The target was the endoribonuclease YbeY from the Terrabacteria group.

Target sequence: MKIEMSFTNQVDEKYSFYEEYYLSLANVIFKHLNLDAYFIFEVDLVDEKTIHQINKEYRNIDRVTDVISFAFEDHLENLKGDDLPRDLGEIFICVDKAKSQAEEYHHSFEREMAFLFTHGLLHLLGYDHMKVEDEKVMFALQDEIIDIMKL

Starting minibinder sequence: GIVRVRFRTTKGEELEIYQPIPLNGNTSSSKFLRRLRKRFELYAKFLGLTEEDYERLLEAVRAQ

Predicted complex (target, then binder):
């Protein structure tokens, strides 16, 4: 398994350690799902203004949200070799919303940041919560990952 | 939305890249171009793409 995660911190530099943290968490997630491939994806840490603008400009939703994910399809099938990357997509995480939600849900900030990343990555992998059955599967996976991380 | 952008590389291969594009279709902003460049560099790392390949990608994105 090989992971190329592009990480951009658009907020306070004290959050830059999340690059190593999220790479480690991605390894846990892929191993838990028994996925063995060459993955590439992007993660951005953003503020409320930025995620509001992305939500409005790309989804026509005029509100702040906690996470946005753009799930892509595998598009490198015309290239040879099993070591060709699968481009999963892009995740935007709103740090301000993570803080307020951690307080609201009575969790640590670390747990909320891990939860939002896990949620975004599962969405990039095709998990969905639009139906009750799919929602149960996705939330169960999120809980299992959070438990593995001892959060 | 997310578009599947297809272009021919300078090596002669057909490559498909997924790229989020604003709903109003604006691909001229510096924020959009910075994101496109960042995604291109991820692919260039593994495929040995050149600046001419970036220009081909940009042209293909704007033809969407």
């Amino acid at each position: 398994m090989k992971i190329e995660m592009s990480f951009t911190n658009q907020v306070d530099e004290k959050y830059s350690f999340y690059e190593e943290y999220y790479l480690s968490l991605a390894n846990v997630i892929f191993k838990h799902l028994n996925l063995d491939a060459y993955f590439i994806f992007e993660v951005d840490l953003v503020d409320e203004k930025t995620i509001h603008q992305i939500n409005k400009e790309y989804r026509n939703i005029d509100r702040v949200t906690d996470v946005i994910s753009f799930a892509f399809e595998d598009h490198l099938e015309n290239l040879k070799g099993d070591d060709l990357p699968r481009d999963l997509g892009e995740i935007f995480i709103c740090v301000d919303k993570a803080k307020s939600q951690a307080e609201e849900y009575h969790h640590s900030f670390e747990r909320e940041m891990a939860f939002l990343f896990t949620h975004g990555l599962l969405h990039l992998l095709g998990y969905d919560h639009m139906k009750v059955e799919d929602e149960k599967v996705m939330f169960a996976l999120q809980d299992e990952i959070i438990d593995i991380m001892k959060l | 939305g997310i578009v599947r952008v297809r272009f021919r590389t300078t090596k002669g291969e057909e490559l498909e890249i997924y790229q989020p594009i604003p709903l109003n279709g604006n691909t001229s902003s510096s924020k959009f171009l910075r994101r496109l460049r960042k995604r291109f560099e991820l692919y260039a790392k593994f495929l040995g793409l050149t600046e001419e390949d970036y220009e081909r990608l940009l042209e293909a994105v704007r033809a969407q």

All structures and effects of sequence changes were computed predictions rather than measurements.

## Mutant 1: E16L and K31Q

In the binder, E16 on strand 2 grazed target H75 and L76, and K31 on helix 1 grazed target Q53. Swapping both was predicted to be tolerated, and the starting design remained the current lead. L16 lay near target L76 and E77, and Q31 near target T50, Q53, I54 and E57, probably too loosely to matter.

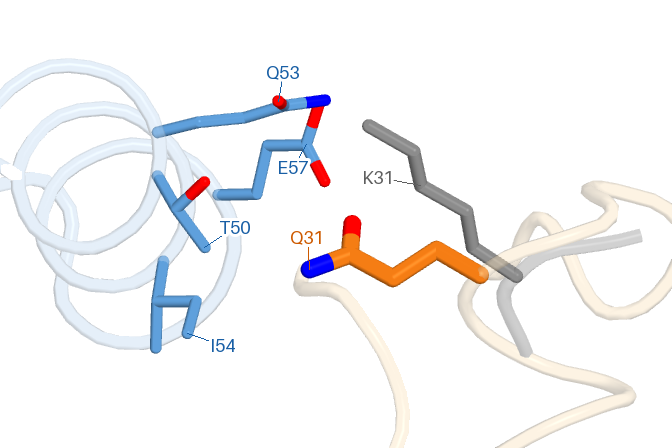
K31Q beside target T50, Q53, I54 and E57, with the old side chain gray, the new one orange and target residues blue. Here and below, any dashes link polar atoms that lie close in one sampled model; only those that persist from model to model count as bonds in the text.

## Mutant 2: E16D

This swap shortened binder E16, at the fringe of target H75 and L76, while keeping its charge. Predicted binding was essentially unchanged, and the swap was not kept. D16 made no lasting target contact, suggesting that the glutamate had contributed little.

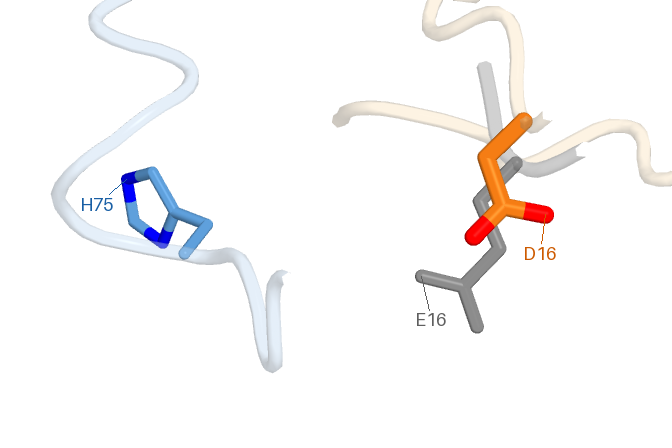
E16D shown with target H75.

## Mutant 3: I17L

Binder I17, on strand 2, had no consistent contact with the target. Its isomer leucine was predicted to be tolerated, leaving the current lead in place. L17 likewise found no steady partner, which probably explained the neutral result.

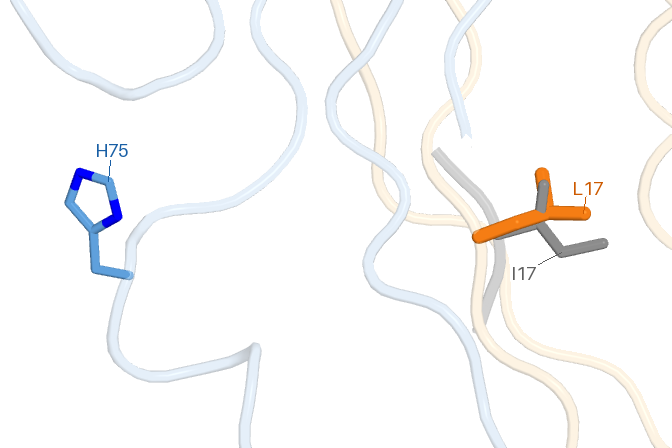
I17L shown with target H75.

## Mutant 4: I21R and Y43A

Binder I21 on strand 2 only brushed target Y58, whereas Y43 on helix 1 rested against target I40, L76 and D87 and hydrogen-bonded to D87. The pair was predicted to be severely damaging and was discarded. The mutant could not be placed reliably on the target. Losing the tyrosine's ring and hydroxyl was a plausible cause, although the new arginine may also have disturbed the binder.

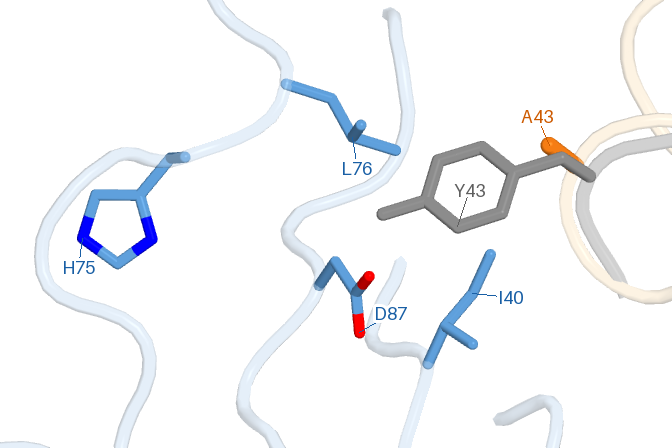
Y43A shown with target I40, H75, L76 and D87.

## Mutant 5: Y18N and P22I

Binder Y18 on strand 2 lay against target F72 and E73, and the binder's loop residue P22 against target Y58. The mutant was neither a better nor a poorer predicted binder and was set aside. N18 hydrogen-bonded to the backbone of target F72 and E73 and, through its own backbone, to target D74, while I22 met target E57 and Y58. The polar contacts may have offset the lost aromatic packing.

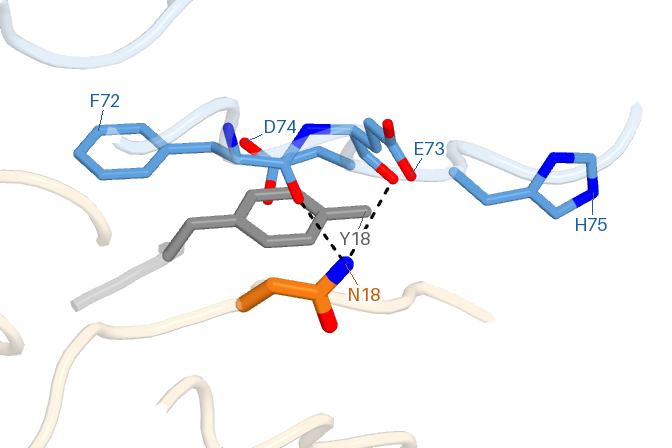
Y18N shown with target F72, E73, D74 and H75.

## Mutant 6: R39Q and L42R

On binder helix 1, R39 formed salt bridges with target E42 and D87 and leaned on target F72, while L42 contacted target S6 and E42. Together the swaps were expected to reduce affinity, and neither was retained. No dependable binding arrangement emerged. Glutamine lacks the charge for those salt bridges, and arginine may have fitted the leucine's site poorly, but the effects could not be separated.

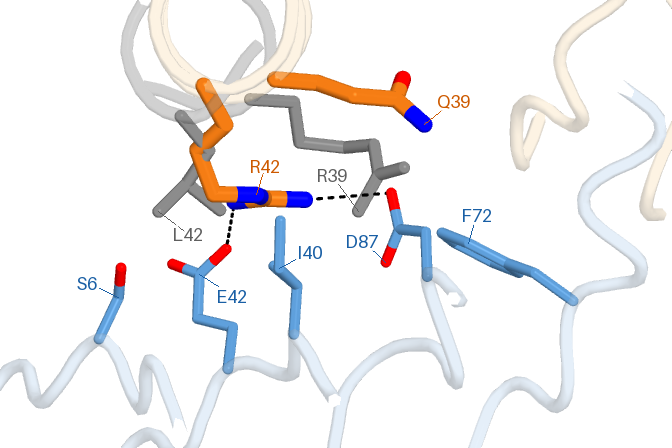
L42R and R39Q shown with target S6, I40, E42, F72 and D87.

## Mutant 7: L23A and R39M

Binder loop residue L23 shared a backbone hydrogen bond with target E57 and touched target Y58, R59 and N60; binder R39 paired with target E42 and D87. This mutant was a poorer predicted binder and was dropped. Its position on the target was uncertain. Reduced loop packing, loss of the positive charge, or both could have been responsible.

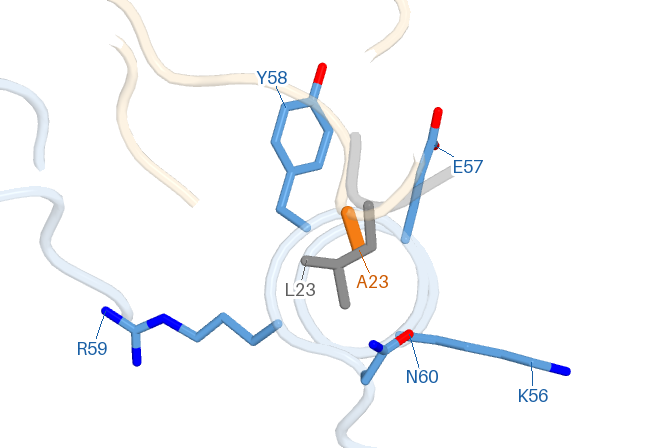
L23A shown with target K56, E57, Y58, R59 and N60.

## Mutant 8: R4E and F46Y

Binder R4 on strand 1 had no stable target partner, while F46 on helix 1 sat against target E4, Y38 and I40. The combination was predicted to be damaging, so the current lead stood. The modelled complex was too uncertain to assign contacts. Charge reversal may have been unfavorable near this acidic target surface, or the added hydroxyl may have been hard to accommodate.

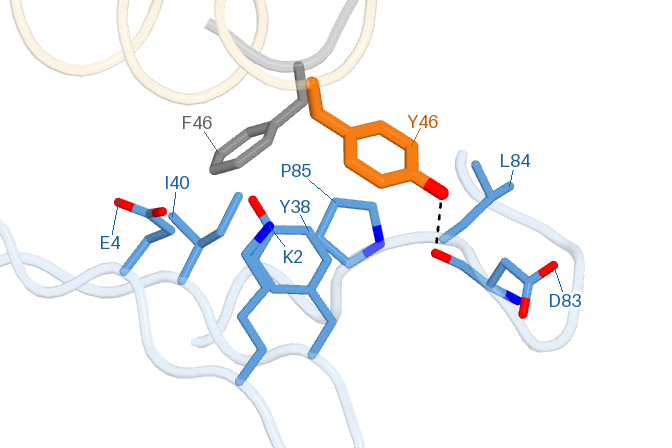
F46Y shown with target residues including E4, Y38, I40 and P85.

## Mutant 9: Y18R

Arginine replaced binder Y18, which had lain against target F72 and E73. Little change in affinity was expected, and the swap was not adopted. R18 still contacted target F72 and added a hydrogen bond to its backbone, apparently an even trade for the ring.

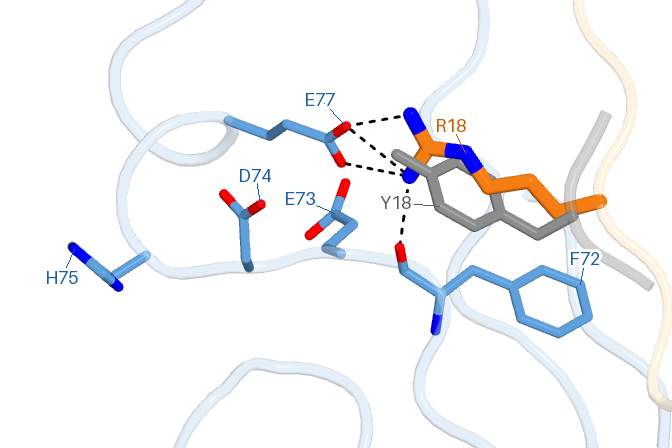
Y18R shown with target F72, E73, D74, H75 and E77.

## Mutant 10: K31M and F46V

On binder helix 1, K31 scarcely reached target Q53, and F46 covered target E4, Y38 and I40. The mutant was a far better predicted binder and became the current lead. M31 settled against target Q53 and I54, and V46 against target E4, Y38 and P85. Binder K38 also gained contact with target T8. Methionine plausibly suited the nonpolar target I54 better than lysine, and compact valine may have let the helix seat better, but neither swap was tested alone.

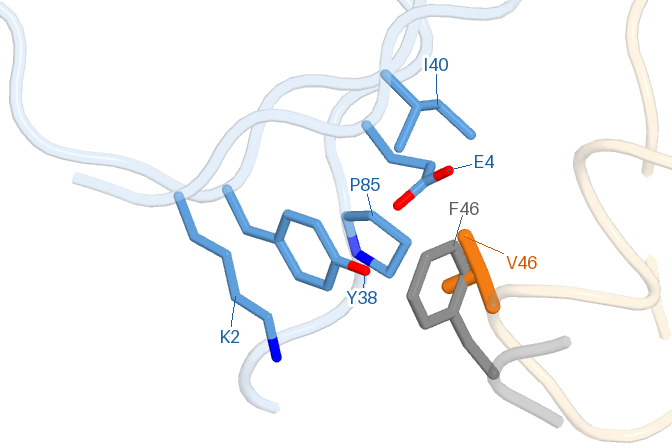
F46V shown with target K2, E4, Y38, I40 and P85.

## Mutant 11: V3M and R35M

In the current lead, V3 on strand 1 made no persistent target contact, while R35 on helix 1 formed a salt bridge with target E90 and touched target F92. The swaps were expected to enhance affinity, and both were carried forward. M3 remained without a steady partner, whereas M35 nestled against target Y58 and F92. A flexible, nonpolar side chain may have suited these rings well enough to outweigh the lost salt bridge, though an indirect contribution from M3 remained possible.

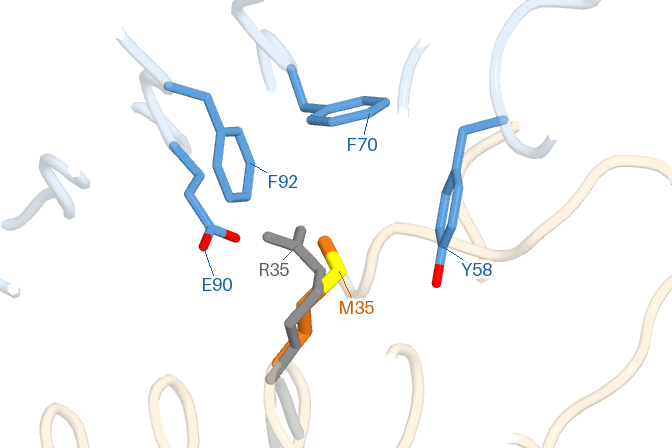
R35M shown with target Y58, F70, E90 and F92.

## Mutant 12: R4K and E16S

On the binder's strands, R4 lacked a regular target contact and E16 only skimmed target H75. The pair was predicted to be tolerated but did not displace the current lead. Neither K4 nor S16 engaged the target steadily, consistent with peripheral roles, and lysine preserved the positive charge.

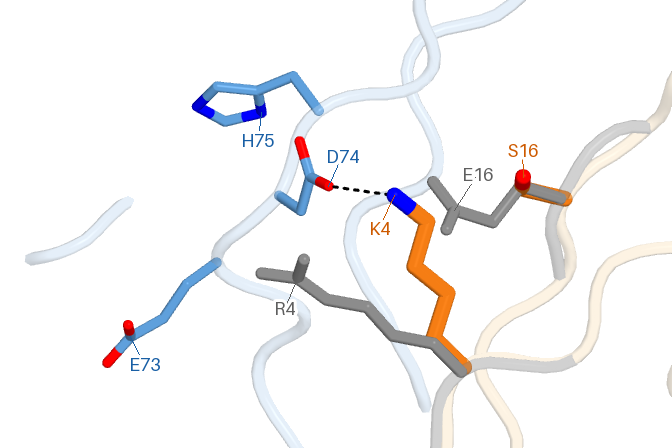
E16S and R4K shown with target E73, D74 and H75.

## Mutant 13: F32Y and R39A

Binder F32 on helix 1 lightly touched target Y58, while R39 contacted target F72 and formed salt bridges with target E42 and D87. A poorer predicted binder resulted, and it was not kept. Y32 still only brushed target Y58, and A39 retained just a faint contact with target E42. The lost salt bridges were the likeliest cause, since every mutant lacking R39 had fared worse, although each carried a second swap.

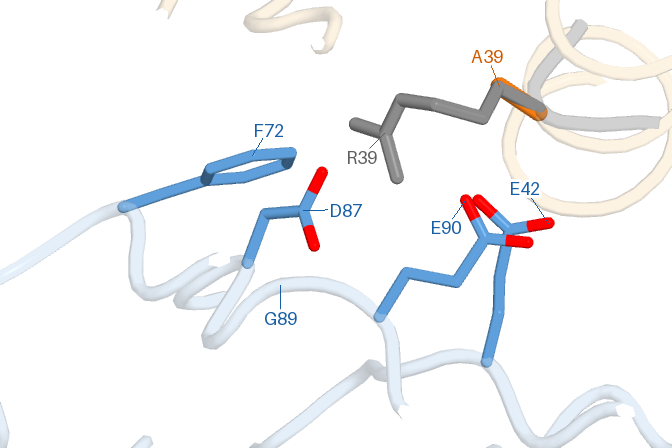
R39A shown with target E42, F72, D87, G89 and E90.

## Mutant 14: F32I

Binder F32, in marginal contact with target Y58, was swapped alone for isoleucine. This was expected to reduce affinity sharply, and phenylalanine stayed. I32 touched target Y58 just as lightly, so its own contacts did not explain the result. However, binder M31 lost its packing against target I54, and binder M35 against target Y58. The aromatic ring may have supported the helix in a position that presented both methionines.

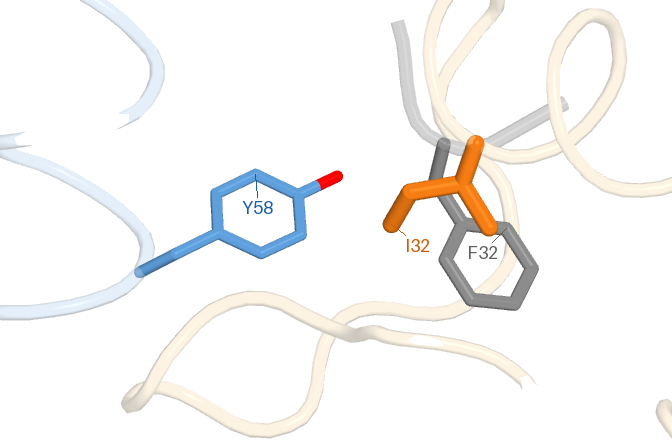
F32I shown with target Y58.

## Mutant 15: Y18Q

In the current lead, Y18 rested on target F72 and H75 and hydrogen-bonded to the latter. Glutamine was predicted to be advantageous, and this mutant became the current lead. Q18 kept contact with target F72 and hydrogen-bonded to target D74 and the backbone of target E73. Its amide may have combined packing and hydrogen bonding better than asparagine or arginine, although those were tried in an earlier background.

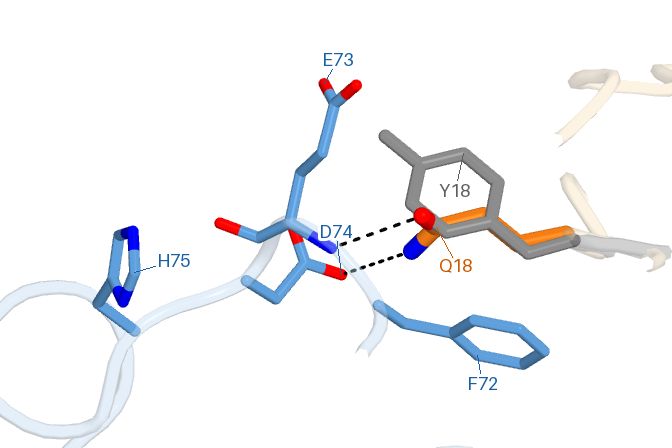
Y18Q shown with target F72, E73, D74 and H75.

## Mutant 16: L42F

Binder L42 on helix 1 lay across target strand residues E4, S6, I40 and F41. The swap to phenylalanine was predicted to be damaging, so leucine was retained. F42 additionally reached target M5 and E42, but binder R39 lost packing against target E42 and a hydrogen bond to the backbone of target G89. Binder K45 also lost packing against target E4. The larger ring probably gained its contacts at its neighbors' expense.

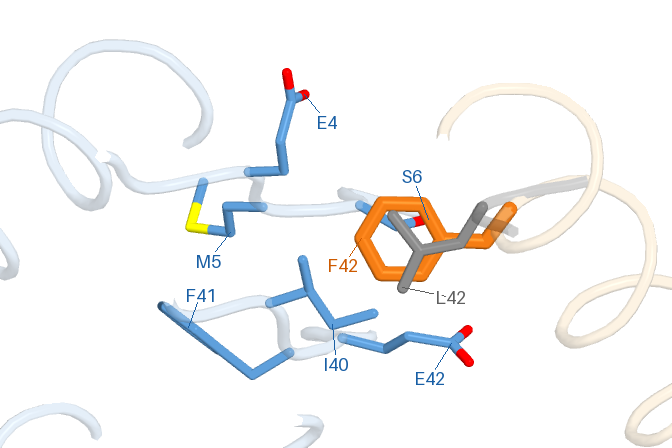
L42F shown with target E4, M5, S6, I40, F41 and E42.

## Final design and target preferences

The best design carried V3M, Y18Q, K31M, R35M and F46V. It was a far better predicted binder than the starting design, with a confidently modelled interface.

Final sequence: GIMRVRFRTTKGEELEIQQPIPLNGNTSSSMFLRMLRKRFELYAKVLGLTEEDYERLLEAVRAQ

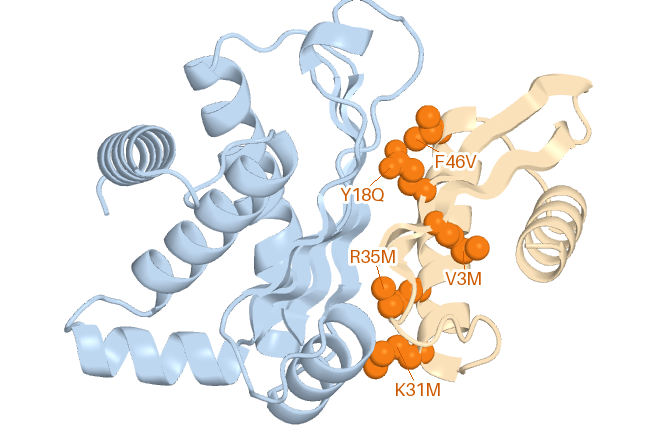
The final complex, with the target pale blue, the binder pale orange and side chains differing from the start as orange spheres.

The predictions favored a binder helix combining nonpolar packing with well-placed positive charge. Binder M31 and M35 covered target I54, Y58 and F92, and compact V46 met target Y38 and P85, though all three arrived in double mutants. Binder R39 formed salt bridges with target E42, D87 and E90, flanked by K38 and K45, never varied, which paired with target D44 and E4. Medium-sized binder L42 lay on the target strands, while binder Y43 offered a ring to target I40 and a hydrogen bond to target D87.

Outside the helix, the predictions favored glutamine at binder position 18, against the target's F72–D74 loop. Binder I2, P20, P22 and L23 supplied nonpolar packing around target F72 and Y58, and binder R4 ended up paired with target E73 and D74. Binder positions 16 and 17 tolerated the swaps tried.

The clearest binder changes to avoid were isoleucine in place of the ring at 32 and a bulky phenylalanine at 42. On the weaker evidence of paired swaps, the predictions also disfavored neutralizing R39, trimming Y43 or L23 to alanine, placing arginine at 21 or 42, and combining an acidic position 4 with tyrosine at 46.